# Designing a minibinder against CbiX

The target is the cobalamin biosynthesis protein CbiX from Clostridiaceae.

Target sequence: MKTGLFVLGHGSQAQEADEIFSNIVEMVMNITDFEVVGLGSLQISKPSFEEGIEDLIRRGAEHIVIVPMFIFEGNHVKYDIPEALEKIRADYPTVKFTMGKHIGADSRIASIIEERAKQALEV

Starting binder: SQMSESEREANMLLKYLMYDIVEEMADYGLDPEKVEELLEMVKNAEPQEYGALFMMLMKMAKEVMAAQ

Computed backbone of the complex, before any changes:
């Protein structure tokens, strides 16, 4: 069963946000054991969630794990993403979809913040 | 001081997360002109400002989301 990792972003009006998102996904590609990696955005940015999933399926993914790249467990994580996934499942009934946990607040993020605070101090 | 590969990657992640925080506030109804202002602040921030800016945006987002 060919595995795909799909990184789902919010989407942003800021073009730089899209560029950084793509760069982060490239870093994931360099370390992951998943056979194919894709990305998409819930709103605003391209590819959309549906477009990005379709691309992974065209690349032969039979089991897709979705990881939302969101800090907050807000309305998107709680409601919108699960709802969008149910529509995608209906369109691709032979593909297995697994929802991963959103990234959330993580001690690695806290470490980065502390490191930046230390760098602001004179040496 | 030269920035290591790990530091550049951490800077990218922090900056992306700040953009995400602003977009979450927009979803919760923050005024569009304020959203544009905050996005511009994130765009123009220097790495040494990221910690303070991140904490400010987190505080604002919690307030915006709590006002529901």
């Amino acid at each position: 069963m060919k595995t795909g990792l799909f990184v789902l972003g919010h989407g942003s009006q800021a073009q730089e946000a899209d560029e950084i998102f793509s760069n982060i996904v490239e870093m994931v590609m360099n370390i992951t054991d998943f056979e194919v990696v894709g990305l998409g955005s819930l709103q605003i940015s391209k590819p959309s969630f549906e477009e990005g999933i379709e691309d992974l399926i065209r690349r032969g993914a039979e089991h897709i794990v979705i990881v939302p790249m969101f800090i907050f467990e807000g309305n998107h994580v709680k409601y919108d993403i699960p709802e969008a996934l149910e529509k995608i499942r209906a369109d691709y009934p032979t593909v297995k979809f697994t929802m991963g946990k959103h990234i959330g607040a993580d001690s690695r993020i806290a470490s980065i913040i502390e490191e930046r605070a230390k760098q602001a101090l004179e040496v | 001081s030269q920035m290591s590969e790990s530091e550049r990657e951490a800077n990218m992640l922090l900056k992306y997360l700040m953009y995400d925080i602003v977009e979450e506030m927009a979803d919760y109804g923050l005024d569009p002109e304020k959203v544009e202002e905050l996005l511009e602040m994130v765009k123009n921030a220097e790495p040494q400002e990221y910690g303070a800016l991140f904490m400010m945006l987190m505080k604002m987002a919690k307030e915006v989301m709590a006002a529901q």

Every structure here, and every gain, loss or lack of change, is a computed estimate rather than a measurement.

## Helix 1 and the target's hydrophobic surface

Round 1 takes the starting binder as the reference and applies L13I and I21H in helix 1. L13 only grazes target I24, M69 and I112, while I21 rests on target F72. The pair ranks worse. I13 settles against target I24 and M27, and H21 meets target I71 and F72, but binder M58 loses F72. A polar histidine may suit this greasy patch poorly.

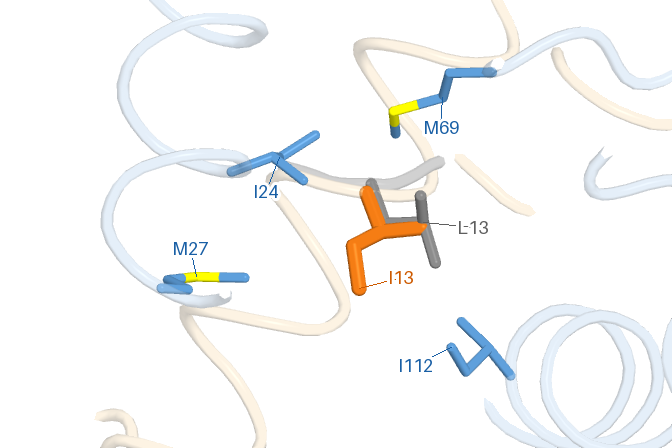
L13I, with the old side chain gray, the new one orange, and target I24, M27, M69 and I112 blue. Here and below, any dashes link polar atoms that lie close in one sampled model; the text counts only contacts that most of the models share.

Round 2 pairs Y16Q with E23D. Y16 lies among target I20, F21, I24 and M69; E23 touches target H10 and hydrogen-bonds to S12 and the Q13 backbone. The predicted effect is negative. Q16 keeps its neighbours and bonds to the target F21 backbone, while the shorter D23 loses the Q13 bond. Either that loss or an amide in nonpolar surroundings could be responsible.

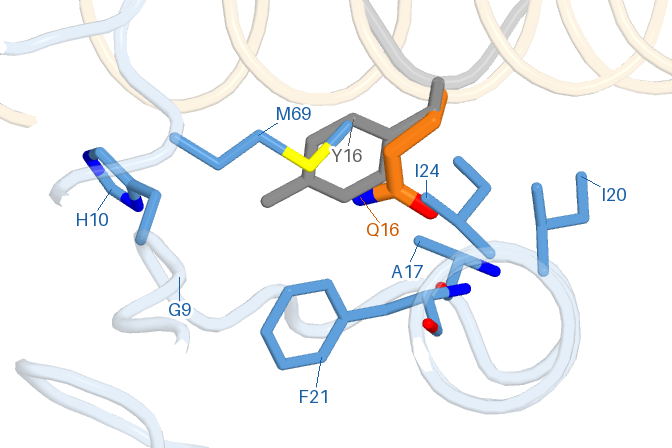
Y16Q among target I20, F21, I24 and M69.

In round 3, Y16E alters the same site, and F54I replaces a helix 3 ring lying against target I71 and I113. Predicted binding is reduced. E16 stays in the hydrophobic pocket, where burying a charge is probably costly, and I54 no longer reaches I71.

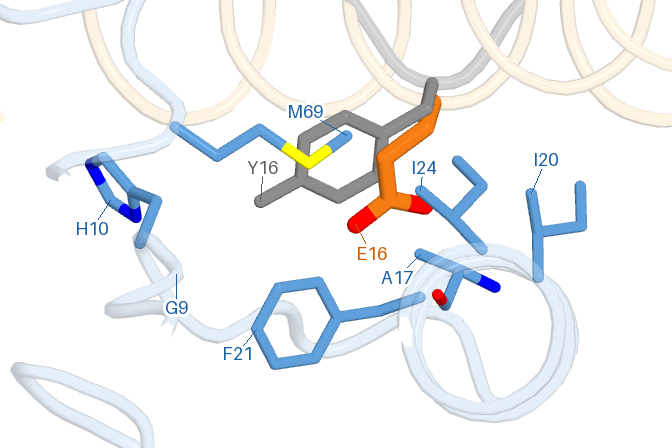
Y16E with target A17, I20, F21, I24 and M69.

Round 4 brings L17I and E24D to helix 1, where L17 contacts target I71 and I109 and E24 leans on target F72. These edits are expected to hurt. Both residues keep their partners, and D24 even adds a hydrogen bond to target H10, so the contacts do not explain the drop.

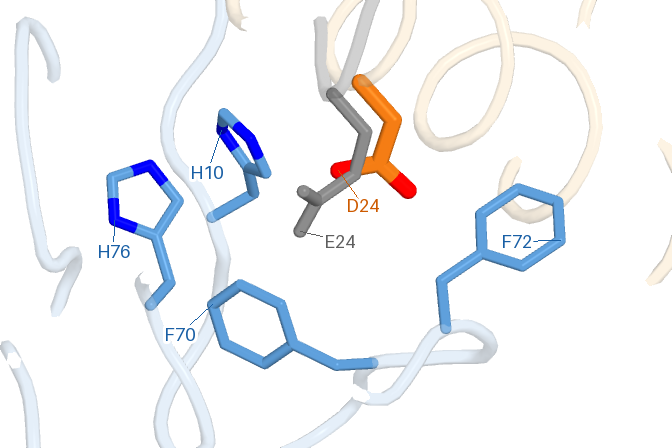
E24D beside target H10, F70, F72 and H76.

## Helices 2 and 3, and the target's C-terminal helix

Round 5 combines Q2N, at a loop position with no lasting target contact, and K43E, at a helix 2 position that skims target E16. Predicted binding is essentially unchanged. Binder L17 loses its contact with target I71, but both edited residues remain peripheral, which probably explains the tolerance.

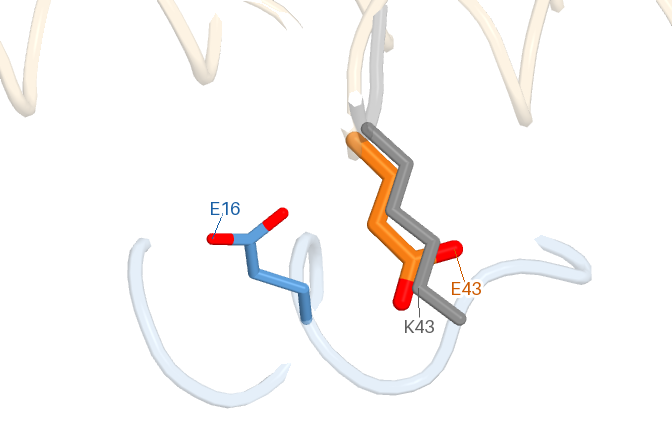
K43E near target E16.

Round 6 makes L14S and E24I, replacing side chains that sit against target I112 and F72 respectively. The design ranks far worse. No reliable bound arrangement emerges, so new contacts cannot be assigned. Losing leucine's hydrophobic cover of I112 is one plausible cause, though E24I may contribute.

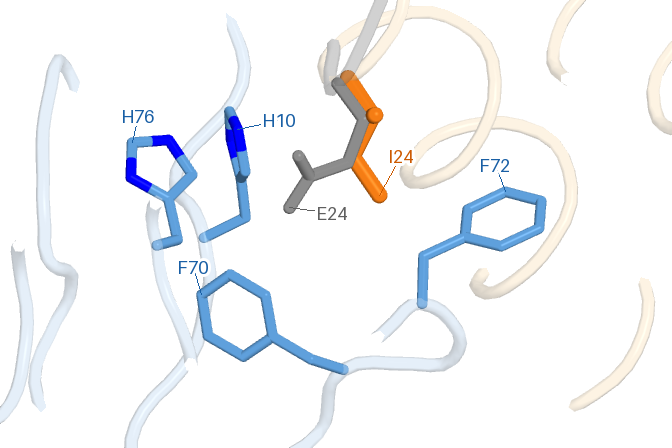
E24I with target H10, F70, F72 and H76.

Round 7 tries A10G in helix 1 and G51A in helix 3. A10 touches target I112, and G51 hardly reaches target R116. The pair is predicted to boost binding greatly and becomes the reference. G10 has little contact, whereas A51 nestles against target I113, R116 and A117. Its methyl group probably fills a small gap, although neither edit is tested alone.

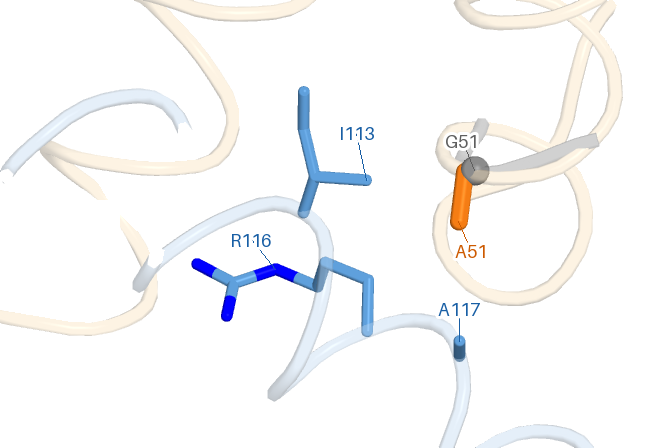
G51A against target I113, R116 and A117.

## The target loops around H10 and F72

Round 8 introduces L17D and I21M. In the reference, L17 contacts target I71 and I109, and I21 contacts target I71 and F72. The predicted effect is strongly negative. D17 retains only I71, M21 retains only F72, and binder E24 loses F72. A carboxylate facing isoleucines is the likeliest problem.

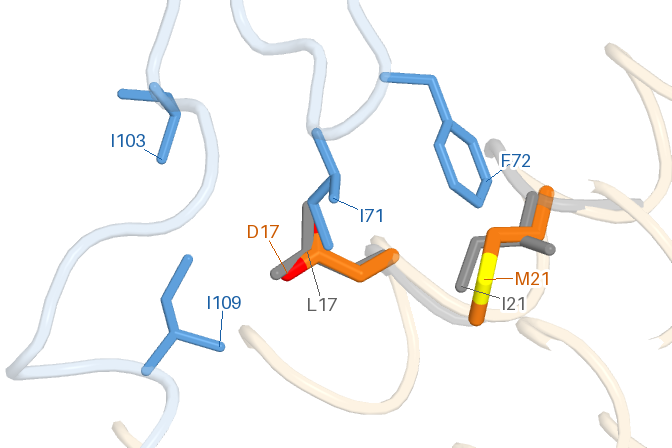
L17D and I21M with target I71, F72, I103 and I109.

In round 9 the edits are D20T and E24Q. D20 hydrogen-bonds to the target I71 backbone, and E24 lies on target F72. The design ranks about the same, so the reference stays. T20 gives up that bond, while Q24 contacts target F70 and F72 and bonds to the F72 backbone. The changes may offset each other, or each may matter little.

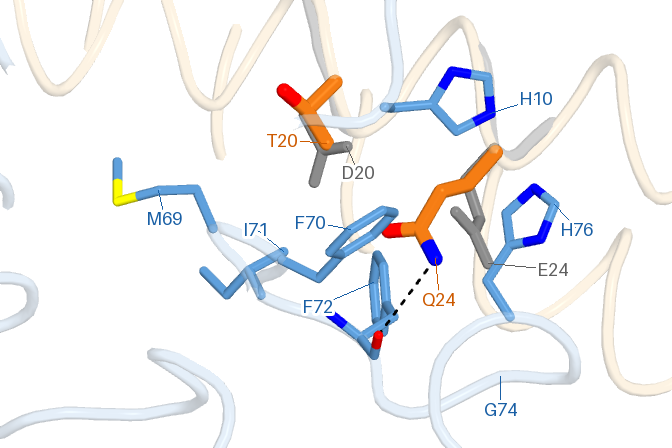
D20T and E24Q near target H10, F70, I71 and F72.

Round 10 tests E24S, at that same contact with target F72, and M55V, where helix 3 brushes target I113. The predicted effect is neutral, and neither edit is kept. S24 still touches F72, V55 has no stable contact, and binder D20 gains a hydrogen bond to target H10. Neither long side chain seems essential.

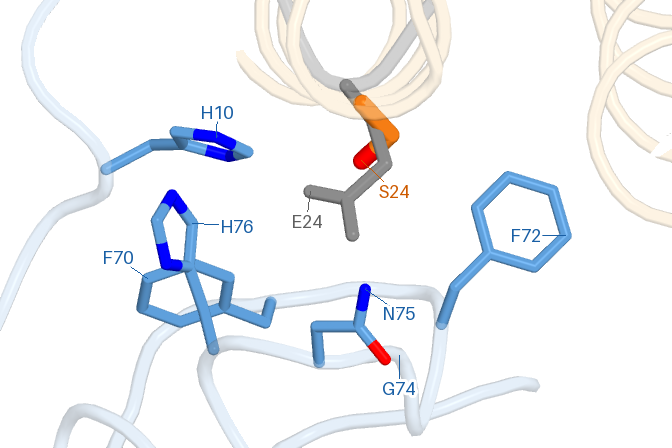
E24S beside target H10, F70, F72 and H76.

Round 11 joins Y16V, in the pocket lined by target I20, F21, I24 and M69, with D27H, at an aspartate hydrogen-bonded to target H10, Q43 and H76. Predicted binding holds about level, and the reference stands. V16 trades target M69 for A17. H27 rests on H76 without those bonds, while binder E24 gains one to H10. Valine's nonpolar character may be enough for the pocket.

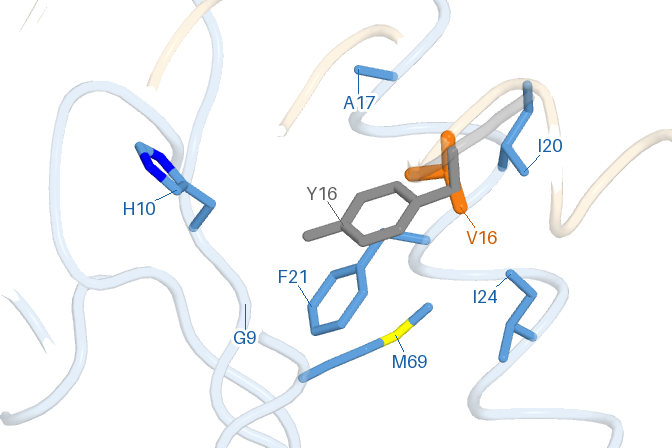
Y16V among target A17, I20, F21, I24 and M69.

## The middle of helix 1

Round 12 applies M12L and L13I. M12 lies against target N23 and M27, and L13 only skirts target I24, M69, I109 and I112. Predicted binding is improved, making this the reference. L12 exchanges polar N23 for target I20, and I13 engages target I24, suggesting a closer hydrophobic fit. L13I also appears in round 1, so suspicion for that decline falls more on I21H.

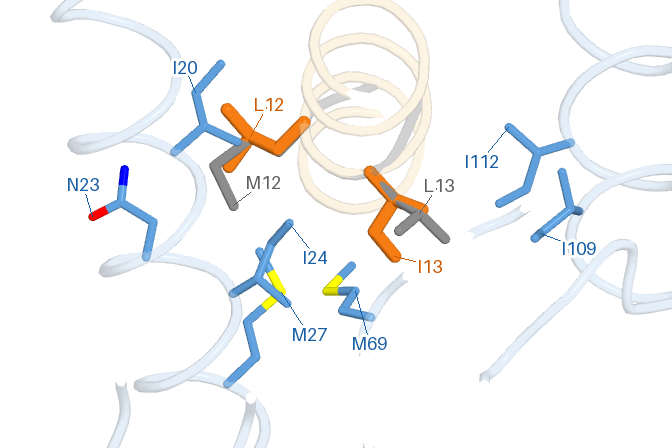
M12L and L13I with target I20, N23, I24 and M27.

Round 13 makes Y16T in the hydrophobic pocket and D20H at the hydrogen bond to the target I71 backbone. Together they are predicted to diminish binding. T16 keeps target I20, F21, I24 and M69, while H20 loses the bond and lies against target G9 and H10. A small polar threonine may serve the pocket poorly, or histidine may crowd the loop.

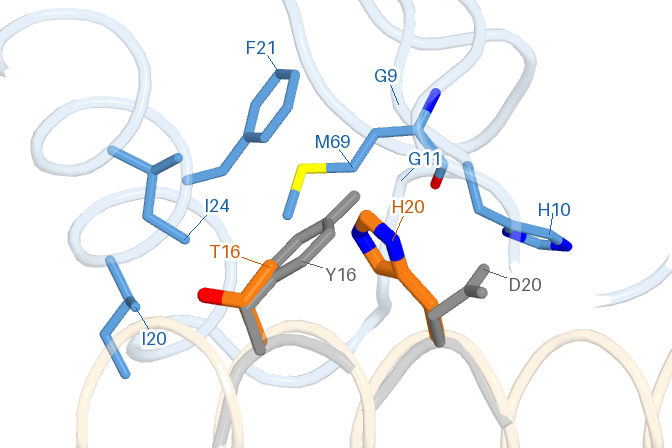
Y16T and D20H with target G9, H10, I20, F21, I24 and M69.

Round 14 combines L17F and F54M. In this reference L17 touches target I109, and F54 touches target I71 and I113. The ranking hardly moves, and the edits are not adopted. F17 spreads across target M69, F70, I71, I103 and I109, but M54 loses I71 and binder D20 loses its backbone bond. The site evidently has room for a ring, whose gains may be cancelled by those losses.

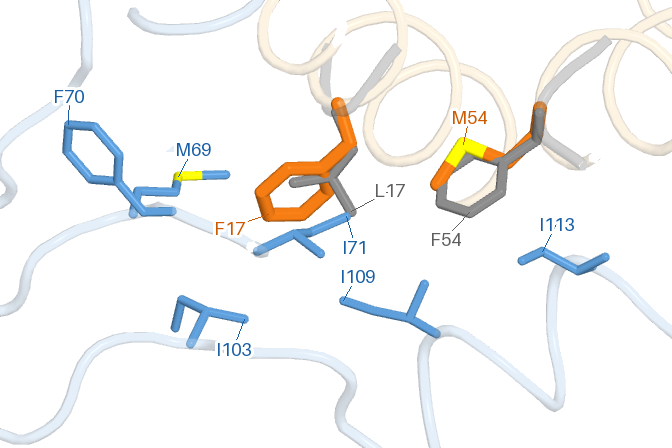
L17F and F54M with target M69, F70, I71, I103, I109 and I113.

In round 15, L17P replaces the leucine on target I109, and D27V replaces the aspartate bonded to target H10, Q43 and H76. Predicted binding falls sharply. P17 touches target I71 instead, and V27 rests on H76 with no hydrogen bonds. Since round 11 tolerates losing those bonds, distortion of helix 1 by proline is the likelier cause.

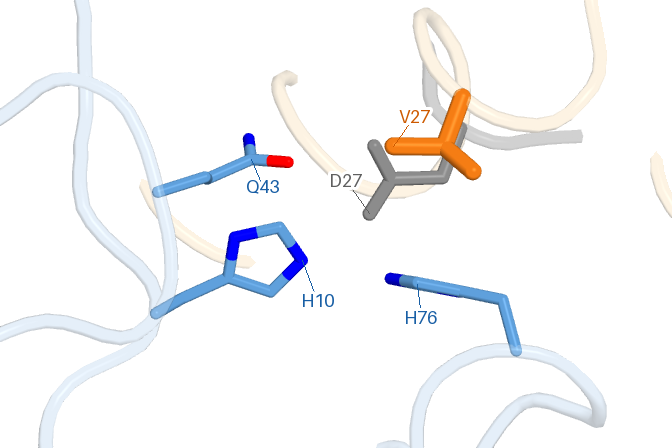
D27V beside target H10, Q43 and H76.

## Contacts with target R116 and the M69 loop

Round 16 tries K43M and A51L. K43 is just within reach of target E16, and A51 sits against target R116 and A117. The pair is expected to hurt badly. M43 stays marginal, L51 keeps only A117, and binder L14 loses target I113. Leucine is probably too large for the space that alanine fills.

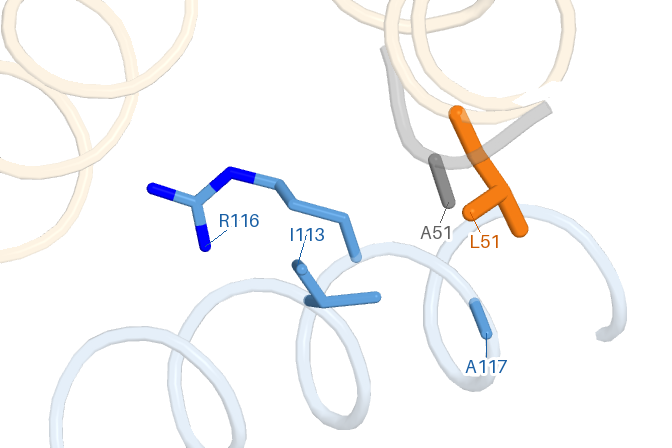
A51L against target I113, R116 and A117.

Round 17 pairs D20S, at the bond to the target I71 backbone, with K43G, at the glancing contact with target E16. The design ranks better and takes over as the reference. Neither new residue touches much. Binder L17 gains target M69 and binder E24 gains target F70, while binder F54 loses I71. A small uncharged serine may let the helix settle closer, but threonine brings no gain in round 9, and K43G may contribute.

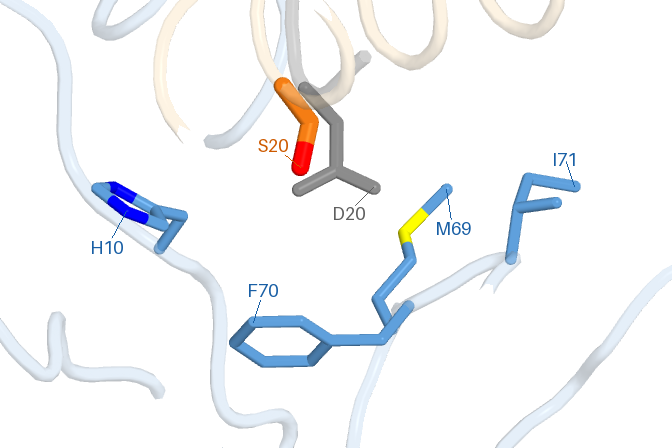
D20S near target H10, M69, F70 and I71.

Round 18 applies E24Q and A51G. E24 now lies on target F70, and A51 on target I113, R116 and A117. The predicted effect is negative. Q24 adds target F72, but G51 loses its hold on the target helix. With E24Q tolerated in round 9, the missing methyl group is the more likely cause.

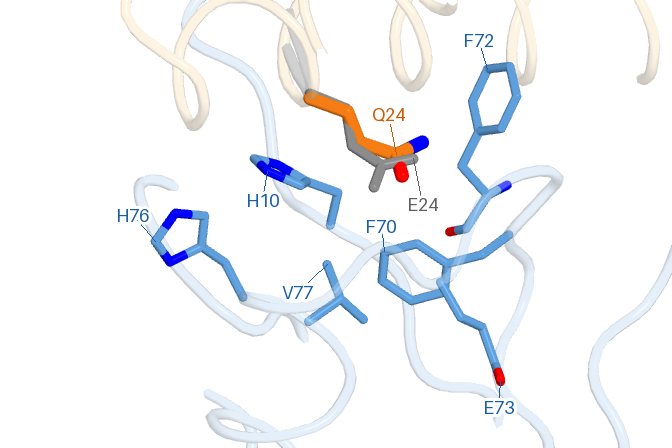
E24Q with target H10, F70, F72 and H76.

Round 19 introduces N11T and L17I. N11 hydrogen-bonds to target R116, and L17 contacts target M69, I71 and I109. This pair ranks worse. T11 preserves the bond, but I17 keeps only I109, and binder A51 and M55 lose target I113. Together with round 4, this suggests that isoleucine's branch near the backbone fits less well than leucine's shape.

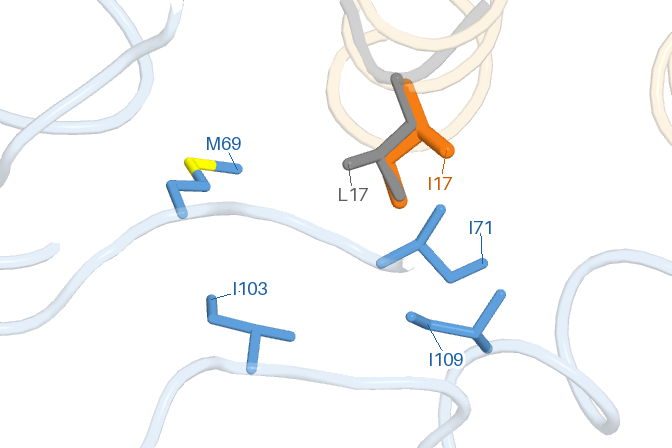
L17I with target M69, I71, I103 and I109.

## What CbiX wants from a binder

The best design is the reference from round 17, carrying A10G, M12L, L13I, D20S, K43G and G51A. It ranks far better than the start, and its interface is predicted with confidence.

Final binder: SQMSESEREGNLILKYLMYSIVEEMADYGLDPEKVEELLEMVGNAEPQEYAALFMMLMKMAKEVMAAQ

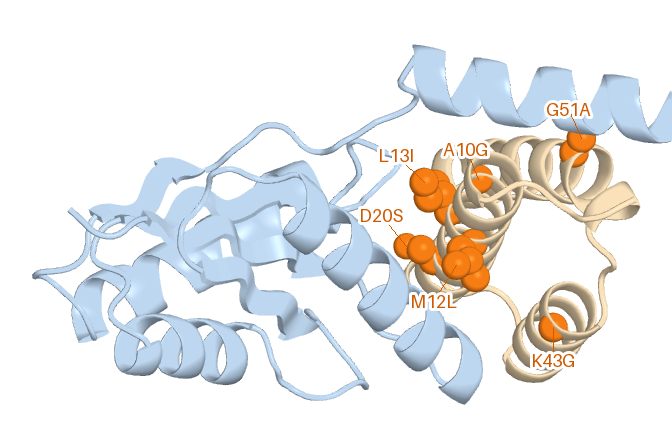
The whole final complex, with the target pale blue, the binder pale orange and side chains that differ from the start as orange spheres.

Because the edits come in pairs, preferences at single positions are inferences. The predictions favor a hydrophobic face on helix 1: L12 and I13 against target I20, I24 and M27, L14 against target I112 and I113, and I21 against target F72. Binder position 16 suits tyrosine and appears to tolerate valine, while position 17 suits leucine and appears to tolerate phenylalanine.

On helix 3, the predictions favor alanine at 51, with glycine apparently too small and leucine too large. Nonpolar F54, M55 and M58 cover target I113, I71 and F72. Beside the target loops, a small serine suits binder position 20, and position 24 seems to accept glutamate, glutamine or serine. Binder N11, Y19, E23 and D27 supply hydrogen bonds around the hydrophobic core.

The substitutions to avoid, on these predictions, are glutamine, glutamate or threonine at binder position 16, aspartate, proline or isoleucine at 17, and probably polar side chains at 14 and 21.